# A nanobody against a bacterial four-helix bundle protein

A proline lies in the middle of the helical surface that this nanobody was designed to cover. The target, a bacterial four-helix bundle protein, presents it among alanine, leucine and other nonpolar side chains, with glutamates and arginines around the edges. All structures and outcomes here came from computational prediction, and none was tested experimentally.

Target sequence: MNFRKLIVYQKAIELVALLLPMASEVPSGHREVRDQLRRSVLSIPLNIAEGVGKVTVGDRKKFYAIARGSAMECAACVDVLRILIGGDMGRFDGADELLDEVVRMLSTMSR

Starting nanobody: EVQLVESGGGLVQAGGSLRLSCVASGINVDDDVLAWYRQPPGNERDWVATIFLEVTLYADSVKGRFTVSRDNAKNTLYLQMNSLEPEDTATYYCWDADNEIWGQGTLVTVSS

Structure prediction before any mutation:
């Protein structure tokens, strides 16, 4: 399938690999944040792939916009994680950089 | 049922090498987001490395020295640790993100 060659998809997969371990580090008292982060980060590559599978340009743009929304939600979860778990700011800066790249690409693709 | 069993820990001199194994059952090591964590004595658990599909990620403290890999035939995740330092002393855990399951851990002690 051609979606695996998209740069935005590859970066979304990198986000999953980066953020799912970070979500597991959330204290048990904040499980809601962990669950939201897991849902939002997984949603990014899934909606990119679904958009690629659509026949019409309008349908493709719709799913790219959904993926963009998920990326923005994911960024907000990362902001909360920064407060809750702290520690290595390099991981958080890396996540922010990847999310910014993904949002920029999806903004272009969803127009 | 998903299980992860680590092995390969032990005592090693600084500068030495060690390979940890994590044998999985109930999952396919190719499909899941898998990671290594370590817990130094008296400290919090630290992320070490992650593997998912073709992506591998490493903590800055281990980049260039550690390599995560897997063997589908044995359904096993590996952590190759080279140029070991006393600061690498910890109990090492493998972790499956998809099922949120931890192994029991294997102790690595690096002597100075």
């Amino acid at each position: 399938m051609n979606f695996r060659k998209l740069i935005v998809y590859q970066k979304a997969i990198e986000l999953v690999a980066l953020l799912l371990p970070m979500a597991s580090e959330v204290p048990s008292g904040h499980r809601e944040v962990r669950d939201q982060l897991r849902r939002s980060v997984l949603s990014i590559p899934l909606n990119i792939a679904e958009g690629v599978g659509k026949v019409t340009v309008g349908d493709r743009k719709k799913f790219y916009a959904i993926a963009r929304g998920s990326a923005m939600e994911c960024a907000a979860c990362v902001d909360v994680l920064r407060i809750l778990i702290g520690g290595d700011m390099g991981r958080f800066d890396g996540a922010d950089e990847l999310l910014d790249e993904v949002v920029r690409m999806l903004s272009t693709m969803s127009r | 049922e998903v299980q992860l069993v680590e092995s390969g820990g032990g005592l090693v001199q600084a500068g030495g090498s060690l390979r940890l194994s994590c044998v999985a059952s109930g999952i396919n090591v190719d499909d899941d987001v898998l990671a290594w964590y370590r817990q130094p004595p008296g400290n919090e658990r630290d992320w070490v490395a992650t593997i998912f599909l073709e992506v591998t990620l490493y903590a800055d403290s281990v980049k260039g020295r550690f390599t995560v890999s897997r063997d589908n035939a044995k359904n096993t995740l590996y952590l190759q640790m080279n140029s070991l330092e006393p600061e690498d002393t910890a109990t090492y855990y493998c972790w499956d993100a998809d099922n949120e399951i931890w192994g029991q851990g294997t102790l690595v002690t690096v002597s100075s």

Numbering runs sequentially along each chain and follows no antibody scheme. Every swap was made in the binder, on the best design so far.

In the starting model, the binder's Tyr37, Thr50 and Trp95 surrounded that proline, the target's Pro21. CDR2 lay along the target from Ile13 to Leu18, and CDR3 reached toward its Arg34 and Arg38.

## CDR2 along the helix

The first variant was Thr50Val + Leu57Glu. The binder's Thr50 had rested on the target's Ala17 and Pro21, and Leu57 on its Ala17 and Leu18. Together, the swaps greatly loosened predicted binding. The nanobody could no longer be placed with confidence. Losing a hydroxyl at 50 or bringing a charge against nonpolar surface at 57 could each have been costly, and the two effects could not be separated.

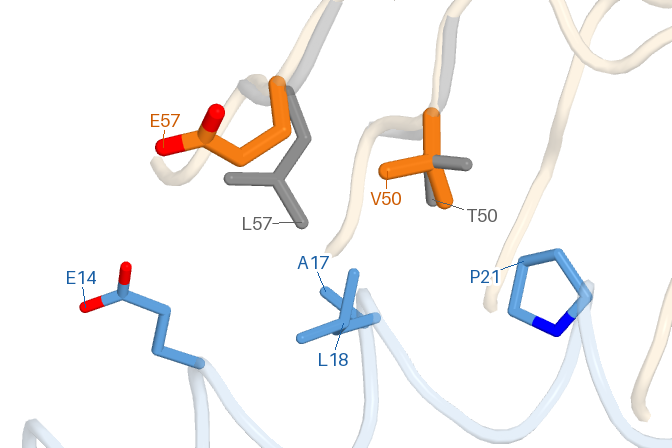
Thr50Val + Leu57Glu laid onto the earlier design's pose near the target's Glu14, Ala17, Leu18 and Pro21, with old side chains gray, new ones orange and target residues blue. Each close-up shows one of several predicted models, with close polar atoms joined by dashes; the text follows the consensus of the predictions, so the two can differ.

Phe52Val + Leu57Val shortened two CDR2 side chains. Phe52 had covered the target's Ile13, Val16 and Ala17, while Leu57 touched its Ala17 and Leu18. Predicted binding was judged better, and both swaps were carried forward. Val52 kept the target's Ile13 and Ala17, and Val57 met its Glu14 and Ala17. The binder's Thr50 gained a hydrogen bond to the backbone of the target's Ala17, although its Glu100 lost a salt bridge to the target's Arg34. Smaller side chains may have let CDR2 settle closer to the helix, but neither swap could be credited alone.

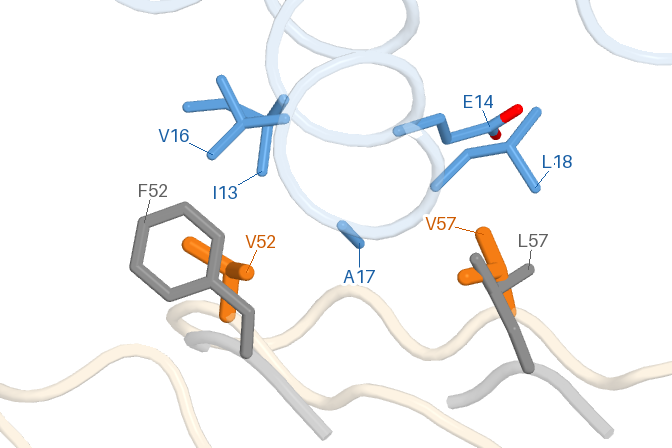
Phe52Val + Leu57Val beside the target's Ile13, Glu14, Val16, Ala17 and Leu18.

## Around the target's Leu20 and arginines

Glu100Arg reversed a charge in CDR3, where the glutamate now only grazed the target's Arg34 and Arg38. This swap was predicted to weaken binding severely. No reliable binding arrangement emerged. An arginine facing two others was probably repelled, which suggests that charge mattered here even when direct contact was light.

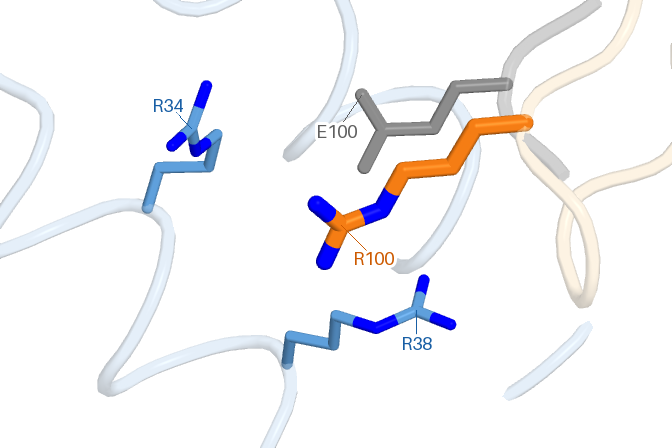
Glu100Arg near the target's Arg34 and Arg38.

In Val33Gly + Val52Leu, the binder's Val33 in CDR1 had been lying against the target's Leu20, and Val52 against its Ile13 and Ala17. With both swaps, the complex was expected to be less stable. Gly33 made no lasting contact, and Leu52 touched the target's Ile13 and Val16. The binder's Glu100 regained its salt bridge to the target's Arg34, but that did not compensate. Uncovering Leu20 was a plausible cost, though the leucine may have contributed too.

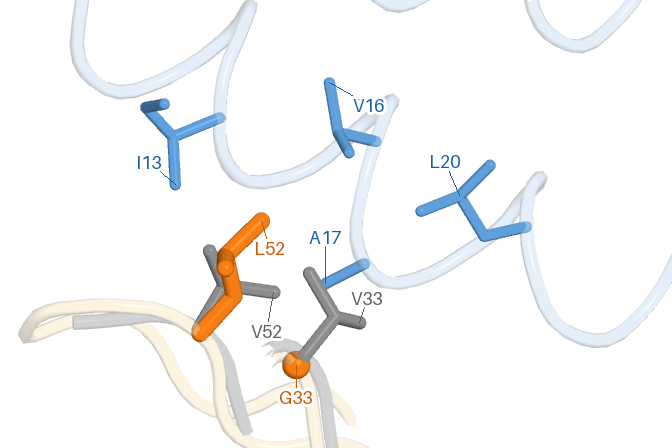
Val33Gly + Val52Leu with the target's Ile13, Val16, Ala17 and Leu20.

Val33Arg put a long, charged side chain in place of the valine that touched the target's Leu20. It loosened modelled binding sharply. The position of the nanobody became uncertain, probably because this nonpolar patch offered neither room for arginine nor a partner for its charge.

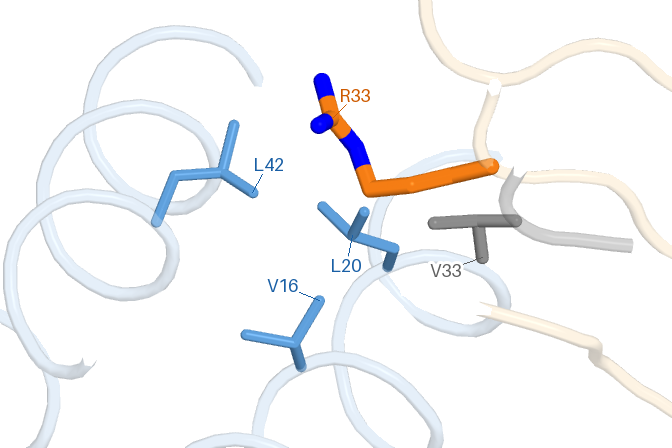
Val33Arg near the target's Val16, Leu20 and Leu42.

Ala97Trp enlarged a CDR3 residue that had only brushed the target's Leu20 and Arg38. The variant's predicted binding was far worse. There was no trustworthy model of the complex to inspect. Light contact need not mean spare room, and the indole ring may simply not have fitted between loop and helix.

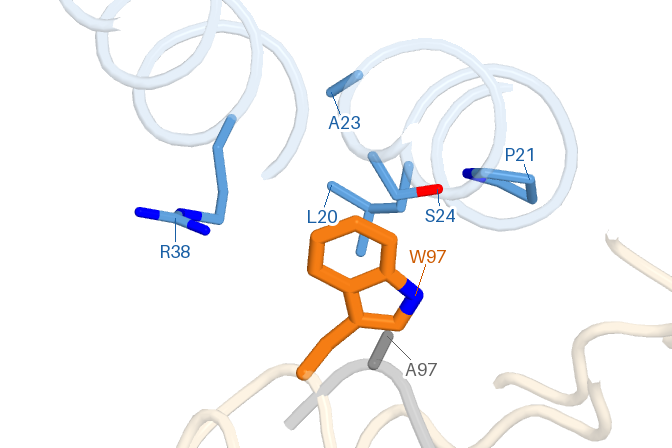
Ala97Trp among the target's Leu20, Pro21, Ala23, Ser24 and Arg38.

Val57Thr + Ala97Tyr changed the same alanine, along with the valine that rested on the target's Glu14 and Ala17. The pair greatly weakened computed binding. Again the nanobody found no convincing placement. Crowding by a ring at 97 would agree with the tryptophan result, but the added polarity at 57 could also have hurt.

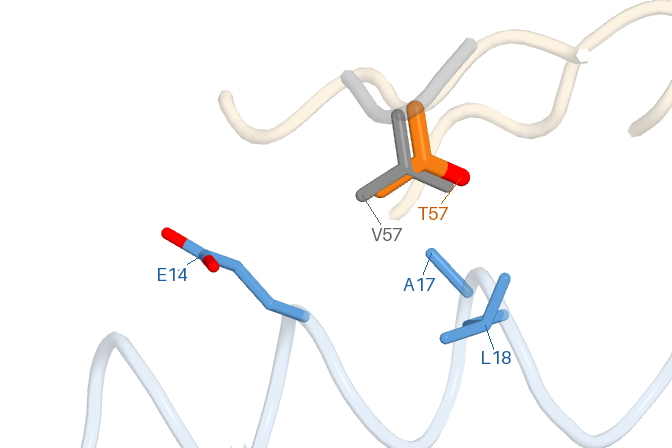
The Val57Thr swap of this variant, with the target's Glu14, Ala17 and Leu18.

## CDR3 at positions 98 and 95

Asp98Leu replaced an aspartate that had no consistent contact with the target. With leucine there, the complex was predicted to be much more stable, and the variant became the best design so far. Leu98 itself only skimmed the target's Leu20, Arg38 and Leu42. Nearby, the binder's Ala97 regained the target's Leu20, and Glu100 formed a salt bridge with its Arg38. Exchanging a carboxylate for a hydrocarbon beside two target leucines probably helped the whole loop sit down, since the leucine's own contacts seemed too light to explain so large a gain.

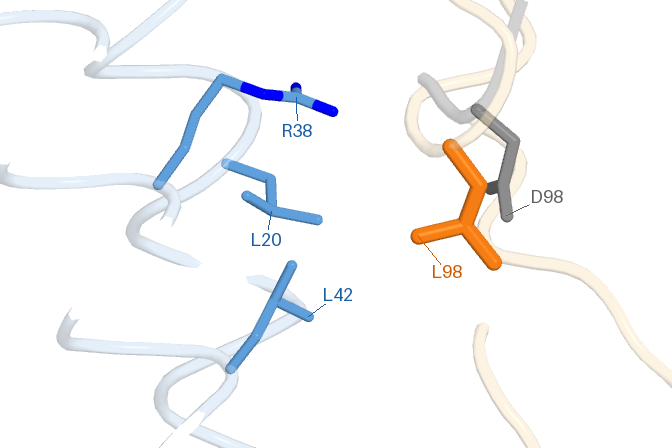
Asp98Leu facing the target's Leu20, Arg38 and Leu42.

Trp95Tyr reduced a ring that had spanned the target's Leu20, Pro21 and Ser24. The swap tightened predicted binding and was kept. Tyr95 touched only Ser24, but other binder residues filled in: Ala35 and Ala97 reached the target's Pro21, and Leu98 settled onto its Leu20. The binder's Trp47 lost touch with the proline. The smaller ring may have allowed its neighbours a closer approach.

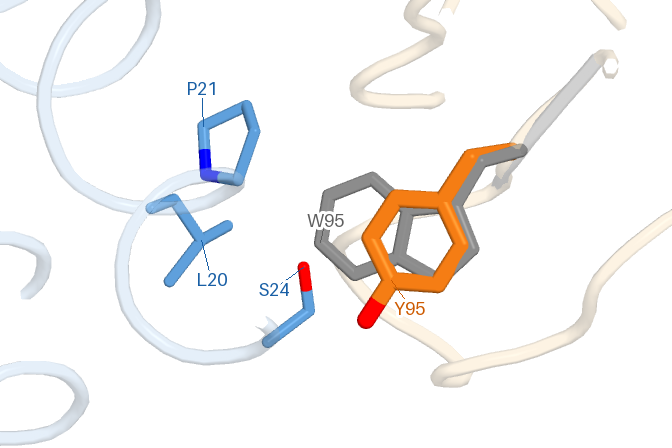
Trp95Tyr over the target's Leu20, Pro21 and Ser24.

## CDR2 over the target's Ala17

Thr50Trp replaced the threonine that lay on the target's Ala17 and Pro21 and hydrogen-bonded to the Ala17 backbone. Binding was computed to be far worse. The model gave no dependable orientation for the nanobody. Tryptophan was probably too large for this close approach to the helix, and it also lacked the hydroxyl, as valine had in the first variant.

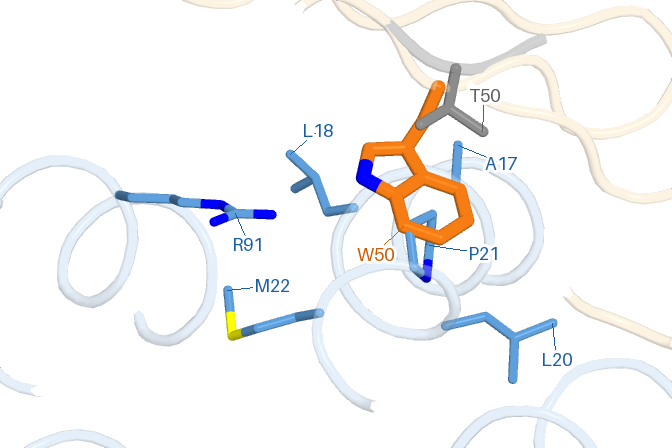
Thr50Trp laid onto the earlier design's pose, with the target's Ala17, Leu18, Leu20, Pro21, Met22 and Arg91.

Val52Met lengthened the side chain that touched the target's Ile13 and Ala17. It left predicted binding about as it was, and valine stayed. Met52 reached the target's Ile13 and Val16, while the binder's Val33 lost its contact with Val16, apparently an even trade. Leucine had touched the same residues, which hinted that glycine was the costlier half of Val33Gly + Val52Leu.

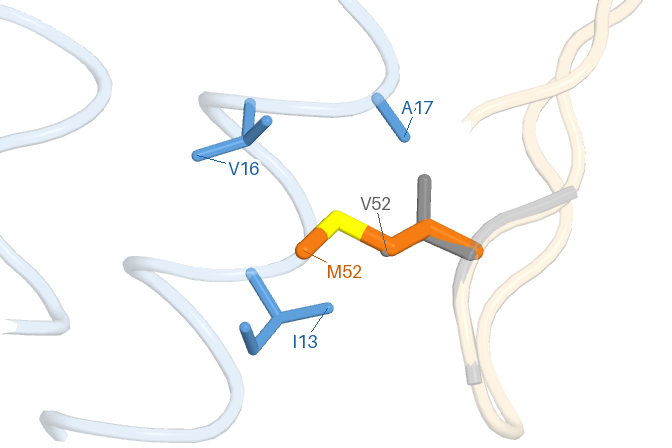
Val52Met beside the target's Ile13, Val16 and Ala17.

## The patch at the target's Leu20 and Leu42

Leu98Asn introduced a polar side chain of similar size. By now Leu98 lay against the target's Leu20 and Leu42, and its backbone hydrogen-bonded to the target's Arg38. With asparagine, the modelled complex was less stable. The hydrogen bond survived, but both leucine contacts disappeared. This suggested that the position needed nonpolar surface, and that removing the original aspartate's charge was not the whole benefit.

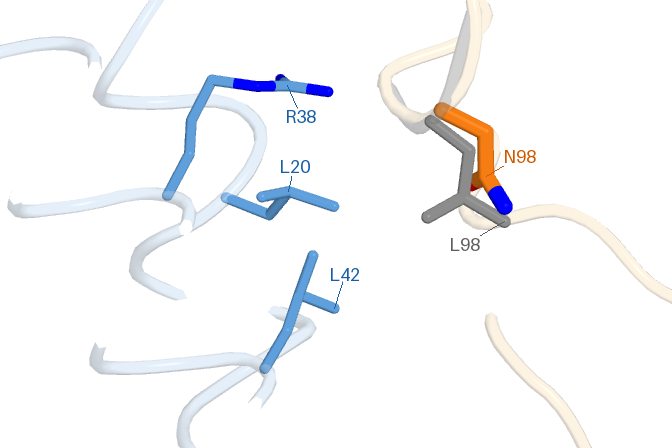
Leu98Asn with the target's Leu20, Arg38 and Leu42.

Leu98Ile moved the branch point of the same side chain, which bridged the target's Leu20 and Leu42. The swap roughly preserved predicted binding, and leucine was retained. Ile98 kept the target's Leu20 and the backbone hydrogen bond to its Arg38, but missed Leu42. Of the two target leucines, Leu20 therefore seemed the more important to cover.

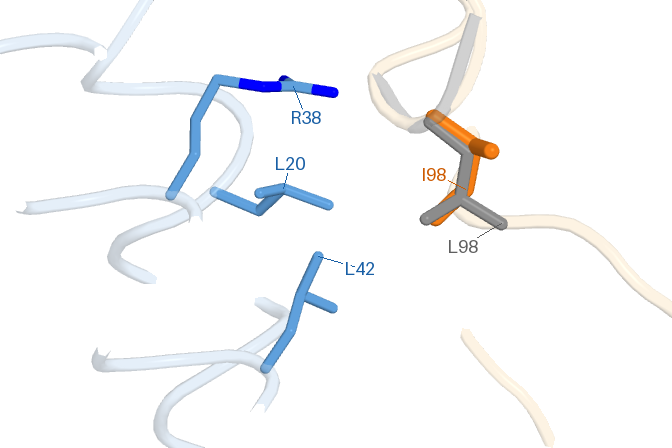
Leu98Ile with the target's Leu20, Arg38 and Leu42.

## Beside the target's Ile13 and Glu14

Val55Ile added a carbon to the CDR2 residue resting on the target's Ile13 and Glu14. Its computed binding was judged equivalent, so it was not adopted. Ile55 kept those contacts and extended to the target's Gln10. Touching a polar residue at the rim apparently added little.

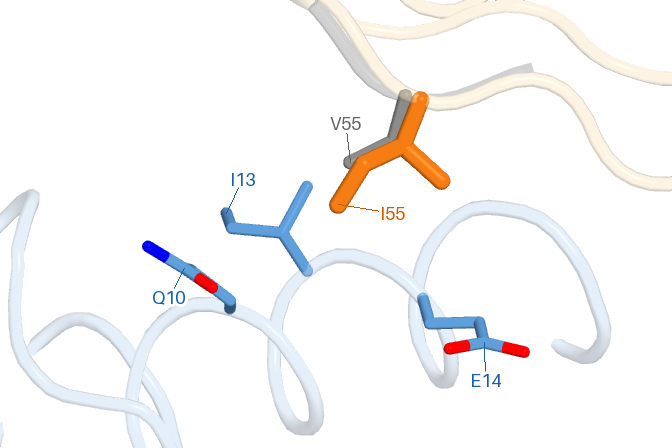
Val55Ile near the target's Gln10, Ile13 and Glu14.

Val55Thr gave that valine, still against the target's Ile13 and Glu14, a hydroxyl in place of a methyl group. This too left expected binding essentially unchanged, and Val55 remained. Thr55 touched the same residues. The position was probably exposed enough for a hydroxyl to stay hydrated.

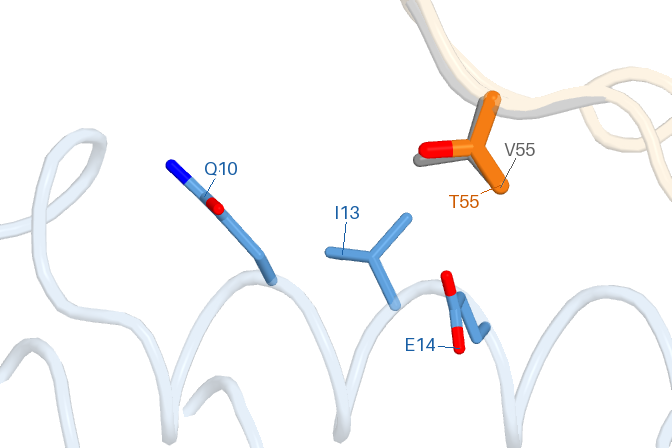
Val55Thr near the target's Gln10, Ile13 and Glu14.

## The helix face from the target's Val16 to Pro21

Val33Asn placed an amide where valine had been touching the target's Val16 and Leu20. The complex was predicted to be far less stable. The nanobody could not be positioned reliably. Asparagine is much smaller than arginine, so bulk alone was an unlikely explanation. A need for nonpolar contact fitted the glycine, arginine and asparagine variants alike.

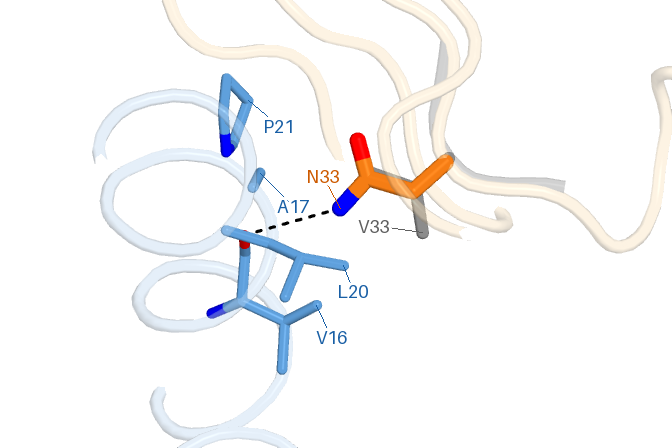
Val33Asn beside the target's Val16, Ala17, Leu20 and Pro21.

In Val57Thr + Ala97Gly, Val57 had been touching the target's Ala17 and Leu18. Ala97 had lain on its Leu20 and Pro21, with a backbone hydrogen bond to its Arg38. The two swaps loosened predicted binding greatly. Thr57 kept only Ala17, and Gly97 kept only the hydrogen bond. Both had given up nonpolar contact, and glycine may also have made the loop more flexible. Threonine at 57 was never tried alone, so its share of the loss stayed unknown.

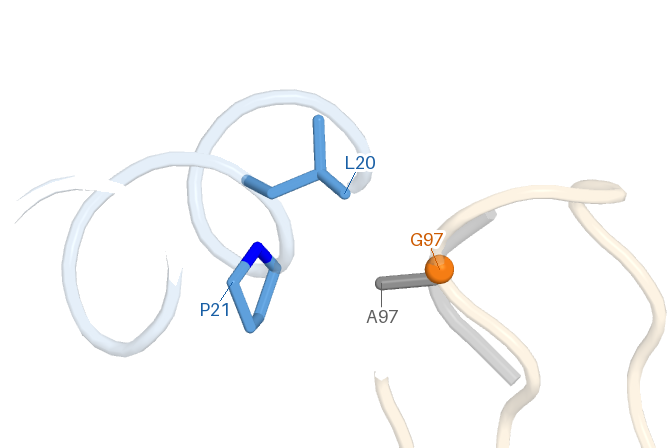
The Ala97Gly swap of this variant, with the target's Leu20 and Pro21.

## The whole interface

The best design overall carried Phe52Val + Leu57Val + Trp95Tyr + Asp98Leu. Its predicted binding was far better than that of the starting nanobody, and its interface was modelled with confidence.

Final nanobody: EVQLVESGGGLVQAGGSLRLSCVASGINVDDDVLAWYRQPPGNERDWVATIVLEVTVYADSVKGRFTVSRDNAKNTLYLQMNSLEPEDTATYYCYDALNEIWGQGTLVTVSS

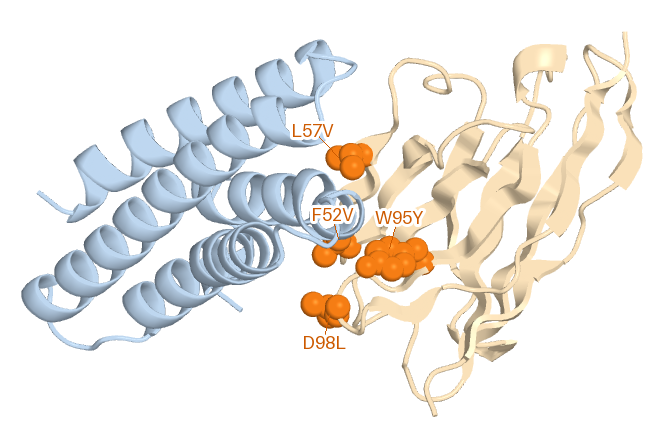
The final complex, with the target pale blue, the binder pale orange and the side chains that differ from the start shown as orange spheres.

## What the target wants

The predictions favored a close, mostly nonpolar fit along the target's Ile13, Val16, Ala17, Leu18, Leu20 and Pro21. Around Leu20, that meant binder residues of modest size: valine at 33, alanine at 97, and leucine or isoleucine at 98. Tyrosine was preferred to tryptophan at 95. In CDR2, valines at 52 and 57 were favored as a pair, with methionine also tolerated at 52. Position 55 accepted valine, isoleucine or threonine.

Polar contacts framed this core. The binder's Thr50 hydrogen-bonded to the backbone of the target's Ala17, and the backbones of 97 and 98 to its Arg38. The binder's Glu100 formed salt bridges with the target's Arg34 and Arg38. In the framework, Tyr37 hydrogen-bonded to the target's Ser24, Glu25 and Pro21 backbone, and Trp47 lay against its Arg91, though neither was varied.

The predictions argued against tryptophan at binder positions 50 and 97, polar or charged side chains at 33 and 98, and a positive charge at 100. Glycine at 33 or 97, tyrosine at 97, valine at 50 and polar residues at 57 were also suspect, but were seen only alongside a second swap.